# Side-chain replacements in a nanobody directed at a rhodanese-like protein

## The starting interface

The starting design is a 121-residue nanobody (VHH) modelled against a rhodanese-like domain-containing protein from Methanocella sp. CWC-04. All structures here are computed, so every binding effect is a prediction rather than a measurement.

Target sequence: MYEQKLRSINTNQLRDRLNRKDKPHLLIDVREVEAFDKGHIPGAISLFDPEIMSLAKDMDKNMDIIVYATGTPTHTKMCDDAARRFMDMKFKNVWSFEEGLEGWINAGNRVDRSERRMT

Starting design: QVQLVESGGGLVQPGGSLRLSCAASGIIFSNAIAGWYRQAPGKQRELVARSASSGTTRYADSVKGRFTISRDNDKSTVYLQMNSLKPEDTAVYYCNIQYISRVNGRGERSWGQGTQVTVSS

Computed backbone of the complex, before any changes:
Amino acid sequence: MYEQKLRSINTNQLRDRLNRKDKPHLLIDVREVEAFDKGHIPGAISLFDPEIMSLAKDMDKNMDIIVYATGTPTHTKMCDDAARRFMDMKFKNVWSFEEGLEGWINAGNRVDRSERRMT
Amino acid sequence: QVQLVESGGGLVQPGGSLRLSCAASGIIFSNAIAGWYRQAPGKQRELVARSASSGTTRYADSVKGRFTISRDNDKSTVYLQMNSLKPEDTAVYYCNIQYISRVNGRGERSWGQGTQVTVSS
Repeated sequence: MYEQKLRSINTNQLRDRLNRKDKPHLLIDVREVEAFDKGHIPGAISLFDPEIMSLAKDMDKNMDIIVYATGTPTHTKMCDDAARRFMDMKFKNVWSFEEGLEGWINAGNRVDRSERRMT
Repeated sequence: QVQLVESGGGLVQPGGSLRLSCAASGIIFSNAIAGWYRQAPGKQRELVARSASSGTTRYADSVKGRFTISRDNDKSTVYLQMNSLKPEDTAVYYCNIQYISRVNGRGERSWGQGTQVTVSS
């Protein structure tokens, strides 16, 4: 079976993308929800496992989709697999942020926590 | 404008029951991921239950078999039925909705203000 080439985005490109106010995007954290609550990239939403199908079903397929996980080698496969599911649902613009949360933090960028929104 | 209205908290005896409700407005609820979190004093907020529109649910191990999440898409409302309540269930319970904003097209999470549940004899 021929595999479709997965596109990737690096930390600098992601930071630039997140600063654009004129281009809609969905930044998706596919880690466990508990990990998301402890720290995530600003503007990310938590989508775990079959929830991807629920949210994505009726979305505009021209929406930019960016998926990330922790950034470890083990979790890079999980991230890439989630991105491929969006591609299988015919989203036209899907990227995997393989450097993940660890890459984001190591580059000195800010993270959000769920508790911060409750104070 | 997104609004979440929570209700159903209160004081109950151990073994008692409560039903929490969270009515959402300003979003397309049928595609949203809805859930309940709780936070006891001095502890981190934790997931209690989470419901996708597909019917997929997830529960914290500590509440499996006792709590049931459900949703009514026509009323844009998510519920948490809490049975066999224990003192360790005492917490502020928060509704959480994850959705696509109609204003900017981005993914967003919204939280309710919380409702106190106290289980004490």

Numbering runs sequentially along each chain, not by an antibody scheme. Residues belong to the binder unless labelled as the target's.

The nanobody engages with both its loops and its framework. R50 and R58 in CDR2 form salt bridges with target E51 and E34, while framework Y37 and CDR3 R109 meet target D37. Also in CDR3, Q98 lies against the target strand at I45 and S46, I100 rests on target L26 and L55, and R106 reaches the target loop around H25. This design is the first parent sequence, the best so far against which a mutant is judged.

## CDR3 and the target loop around H25

The first mutant is G105K/R106F. G105 grazes target H25 and M63, and R106 hydrogen-bonds to target H25 and the backbone of target R20. Predicted binding deteriorates, and no reliable pose emerges. Phenylalanine cannot donate arginine's hydrogen bonds, but either replacement could be responsible.

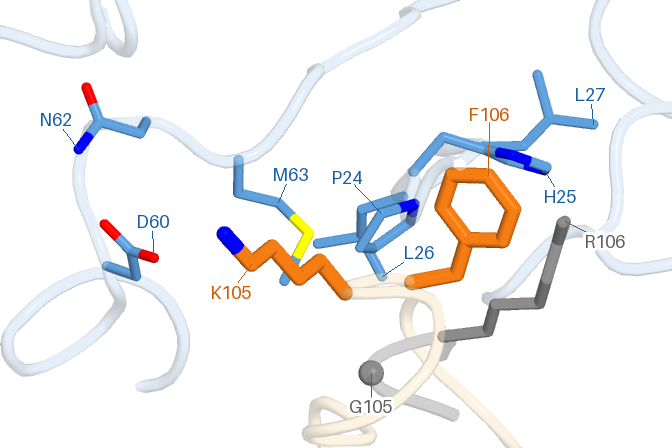
G105K/R106F laid onto the parent pose near target P24, H25 and M63, with old side chains gray, new ones orange and target residues blue. Dashes in these pictures mark polar contacts in a single prediction; the text goes by what most predictions agree on, which may be fewer bonds.

R106F alone replaces the same arginine at target R20 and H25. In terms of predicted binding, it is a large step backward, again without a dependable pose. This replacement is damaging by itself, probably because the target backbone needs a donor here.

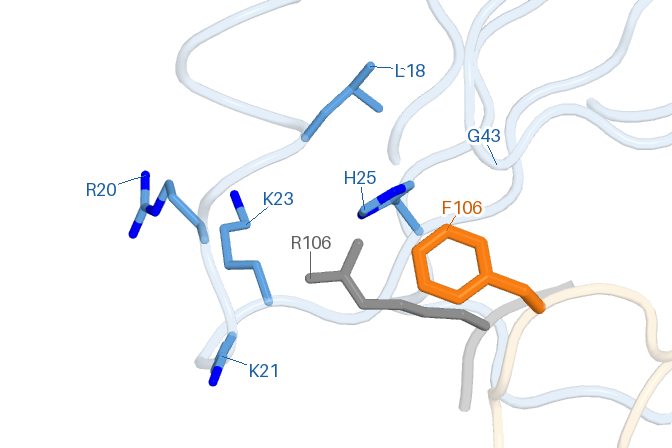
R106F beside target L18, R20, K23 and H25.

T56I/R106F adds a change in CDR2, where T56 only brushes target P50. The mutant's modelled grip is looser than the parent's, and its placement is uncertain. Both double mutants suffer less than R106F alone, but no contacts are available to explain why.

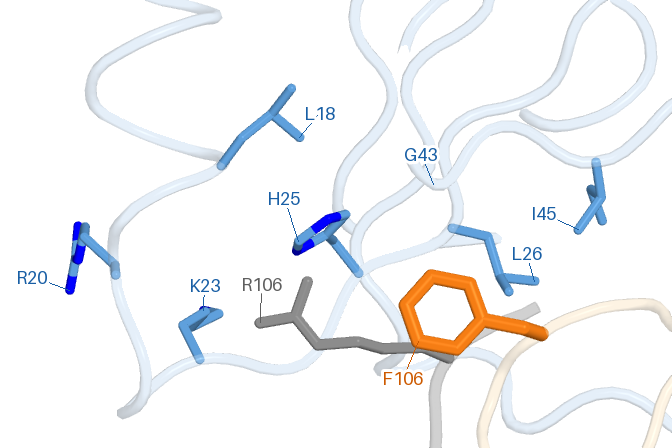
R106F in the T56I/R106F mutant, near target R20, K23 and H25.

N104T alters a CDR3 residue that scarcely meets target P24. Predicted binding improves greatly, and the mutant becomes the parent sequence. T104 is just as marginal a contact, and the gains appear in CDR2: binder S54 packs and makes a backbone hydrogen bond with target S54, and T56 settles on target P50. The β-branched threonine may restrain CDR3 and reseat the nanobody, though the contacts do not establish this.

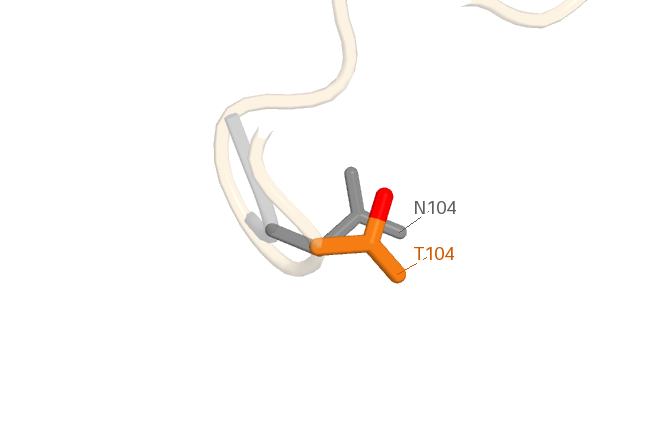
N104T, with no target residue close enough to be drawn.

R106F is next made in this parent, where R106 bonds to the backbone of target L18 and R20 and lies against target H25. For computed binding, this is a major setback. F106 still packs on target H25, but the hydrogen bonds disappear, as does CDR2 packing on target S54 and P50. Covering the histidine appears insufficient without the polar anchor.

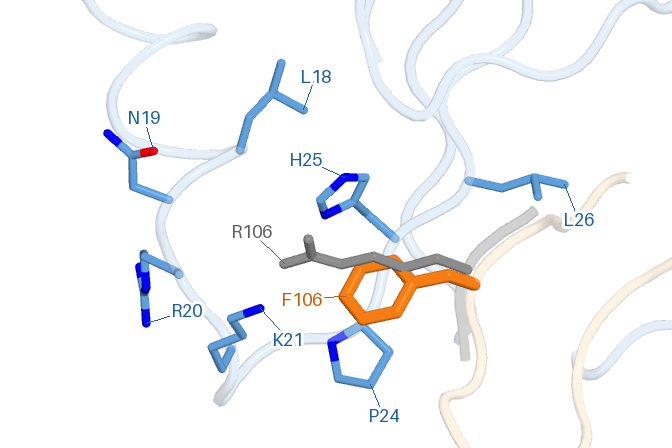
R106F among target L18, R20, P24 and H25.

E108Y replaces a CDR3 glutamate in faint contact with target I45. The predicted grip is much looser, and no trustworthy pose is found. So small a contact does not explain the loss; the glutamate may instead support the loop's shape.

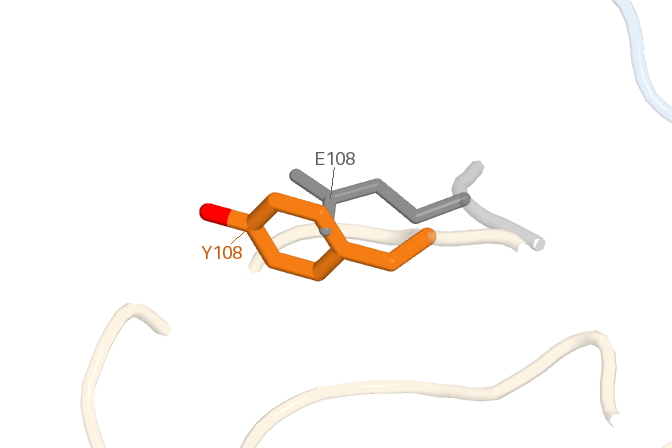
E108Y laid onto the parent pose, with no target residue close enough to be drawn.

## CDR2 and CDR3 at target P50, P24 and L26

T56I/G105K changes T56, now resting on target P50, and G105, which skims target P24, H25, L26 and M63. Modelled binding improves, and both replacements pass into the parent sequence. I56 keeps the proline contact, while K105 packs on target P24 and pairs backbone to backbone with target H25. R106 gives up its bond to target L18. Isoleucine suits the nonpolar proline ring and lysine may steady the loop, but their shares of the gain are unresolved.

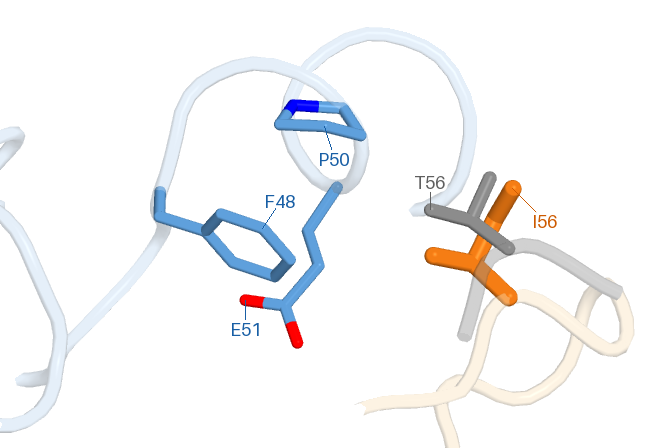
T56I in the T56I/G105K mutant, beside target F48, P50 and E51.

R106L replaces an arginine that now bonds to the backbone of target R17, R20 and K23 and packs on target H25. In predicted binding, it falls far behind the parent and yields no reliable pose. Like phenylalanine, leucine has no side-chain donor for the carbonyls likely exposed where the target helix ends.

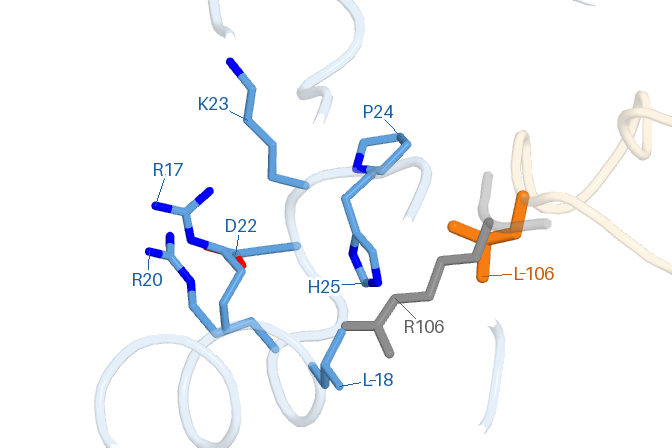
R106L near target R17, R20, K23 and H25.

I100F enlarges the residue lying on target L26 and M59. The computed grip is no tighter or looser than before, and I100 is retained. F100 packs on target P24 and M63 instead, and R106 gains a hydrogen bond to target H25. The ring seems to trade one nonpolar patch for a comparable one.

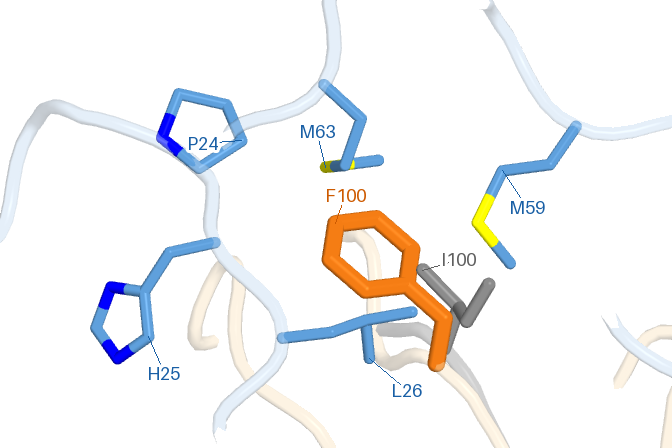
I100F among target P24, L26, M59 and M63.

T104N/K105F restores asparagine where T104 grazes target P24, and replaces the lysine that engages target P24 and H25. Predicted binding deteriorates sharply, and the pose shifts. N104 makes no stable contact, F105 moves to target L26, and N31 in CDR1 picks up target K57 and D58. The framework loses its contacts from Y37 to target D37 and from R45 to target E115. The new contacts apparently do not compensate, though neither replacement can be singled out.

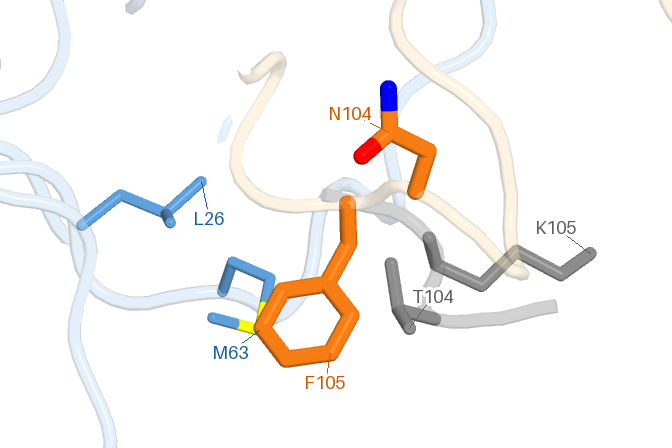
T104N/K105F near target L26 and M63, with the parent laid onto the new pose.

R58F/I100Y changes R58, which forms salt bridges with target E32 and E34 and packs on target F48, and I100, which sits on target L26 and M59. In terms of modelled binding, it is a step backward. F58 barely reaches target E34, while Y100 packs on target M59 and M63. Since position 100 tolerates phenylalanine, the lost charge pairing is the likelier cause, although the tyrosine hydroxyl is not tested separately.

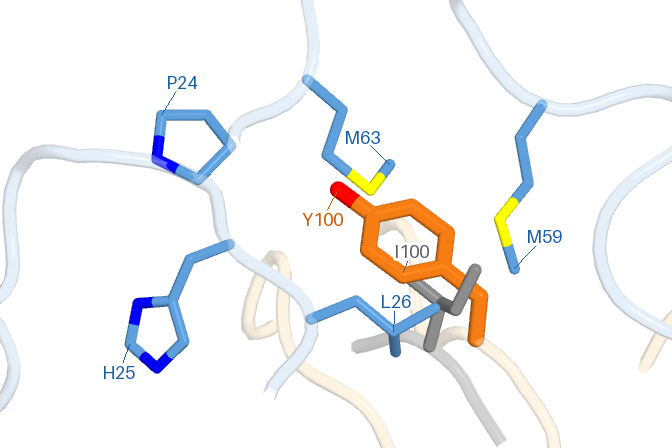
I100Y in the R58F/I100Y mutant, near target L26, M59 and M63.

I56L/K105L puts leucine in place of the residues that meet target P50 and target P24 and H25, respectively. The expected grip is far looser. L56 has no lasting contact, L105 only brushes target H25 and M63, and I100 leaves target L26. Hydrophobicity alone seems inadequate, with side-chain shape probably mattering at one or both positions.

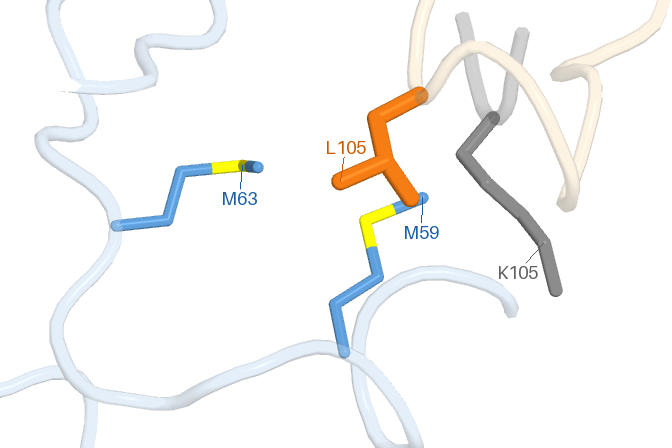
K105L in the I56L/K105L mutant near target M59 and M63, with the parent laid onto the new pose.

## The target strand at S46 and the neighbouring loop

R50V/R106S replaces two arginines. R50 packs on target V33, hydrogen-bonds to target S46 and its backbone, and pairs with target E51; R106 holds the target backbone at R17, R20 and K23. Predicted binding deteriorates greatly, with no dependable pose. Valine lacks charge and donors, and serine is probably too short, but their effects cannot be separated.

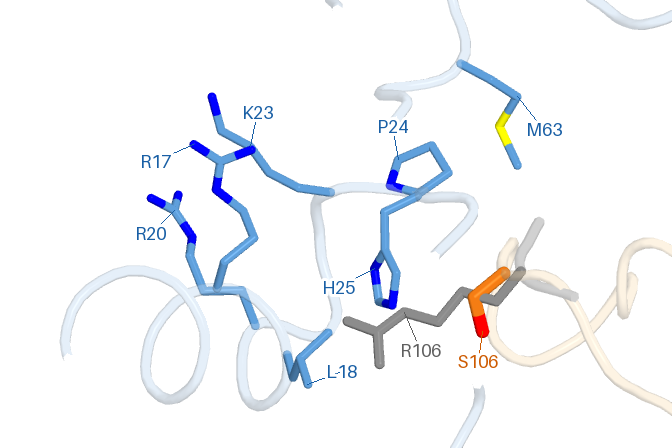
R106S in the R50V/R106S mutant, near target R17, R20, K23 and H25.

R50D/A52P reverses the charge facing target S46 and E51 and replaces a CDR2 alanine that lightly touches target E51 and S54. For computed binding, this is a large step backward, and no convincing pose results. Aspartate would be expected to repel target E51, and proline may also distort CDR2.

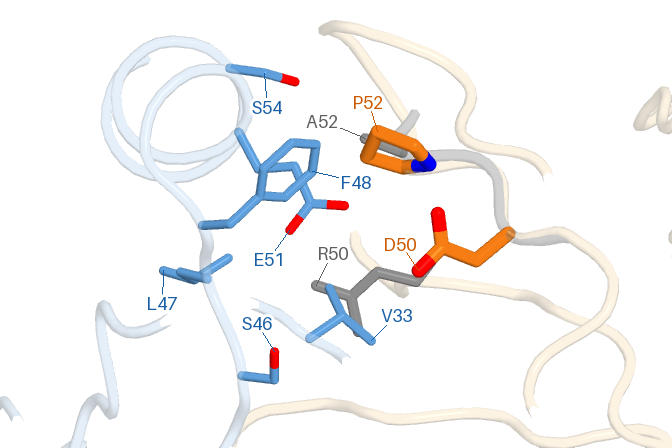
R50D/A52P laid onto the parent pose near target S46, E51 and S54.

A52L/Q98V changes the same alanine beside target E51 and S54, together with Q98, which packs on target I45 and S46 and bonds to the latter's backbone. The modelled grip is much looser, and the pose is unresolved. Valine cannot supply glutamine's amide, and leucine may crowd the target helix; either could account for the loss.

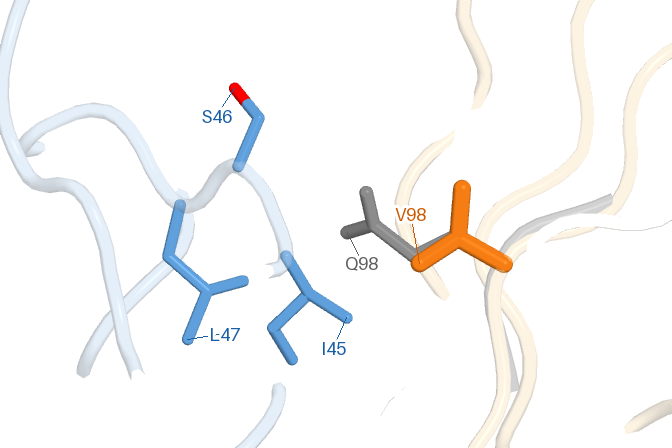
Q98V in the A52L/Q98V mutant, laid onto the parent pose near target I45, S46 and L47.

K105S shortens the residue that packs on target P24 and pairs with the backbone of target H25. Predicted binding deteriorates markedly. S105 still meets target P24, but the backbone bond is gone and R45 loses target E115. Glycine, phenylalanine and leucine also lack this bond in their resolved poses, suggesting that lysine helps position the main chain.

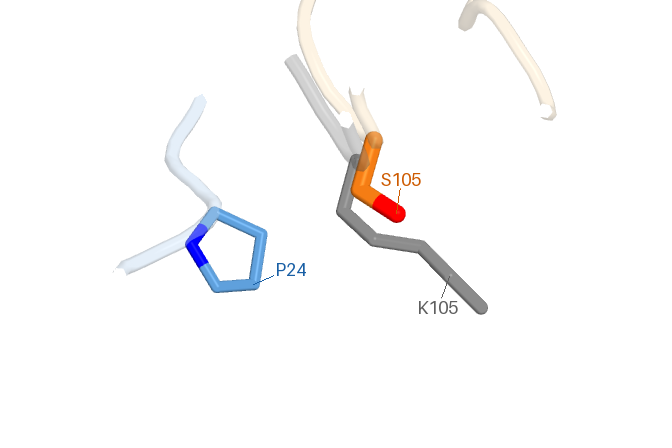
K105S beside target P24.

## The final interface

The best design carries T56I/N104T/G105K. Its predicted binding is far better than that of the starting design, with moderate confidence in the modelled interface.

Final design: QVQLVESGGGLVQPGGSLRLSCAASGIIFSNAIAGWYRQAPGKQRELVARSASSGITRYADSVKGRFTISRDNDKSTVYLQMNSLKPEDTAVYYCNIQYISRVTKRGERSWGQGTQVTVSS

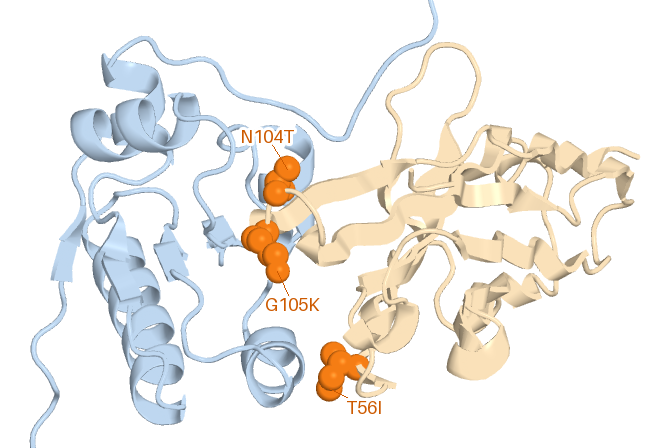
The final complex, with the target pale blue, the binder pale orange and the side chains that differ from the start as orange spheres.

The predictions favor long hydrogen-bond donors facing this target's backbone and positive charges facing its acidic residues. R106 at the target backbone of R17, R20 and K23 is the best-supported case. R50 at target S46 and E51, R58 at target E32 and E34, and Q98 at target S46 also appear worth keeping, although each is changed only in combination. Y37 and R109 at target D37, and the framework packing on target V33, S114 and E115, complete the interface but are untested.

Around these anchors, the models favor threonine at 104, lysine at 105 against target P24 and H25, and isoleucine at 56 on target P50. Position 100 accepts either isoleucine or phenylalanine on the nonpolar surface around target L26, M59 and M63. The predictions argue against trading polar anchors for hydrophobic side chains, shortening K105 to serine or replacing E108 with tyrosine, and, less certainly, against an acid at 50 or leucine or proline at 52.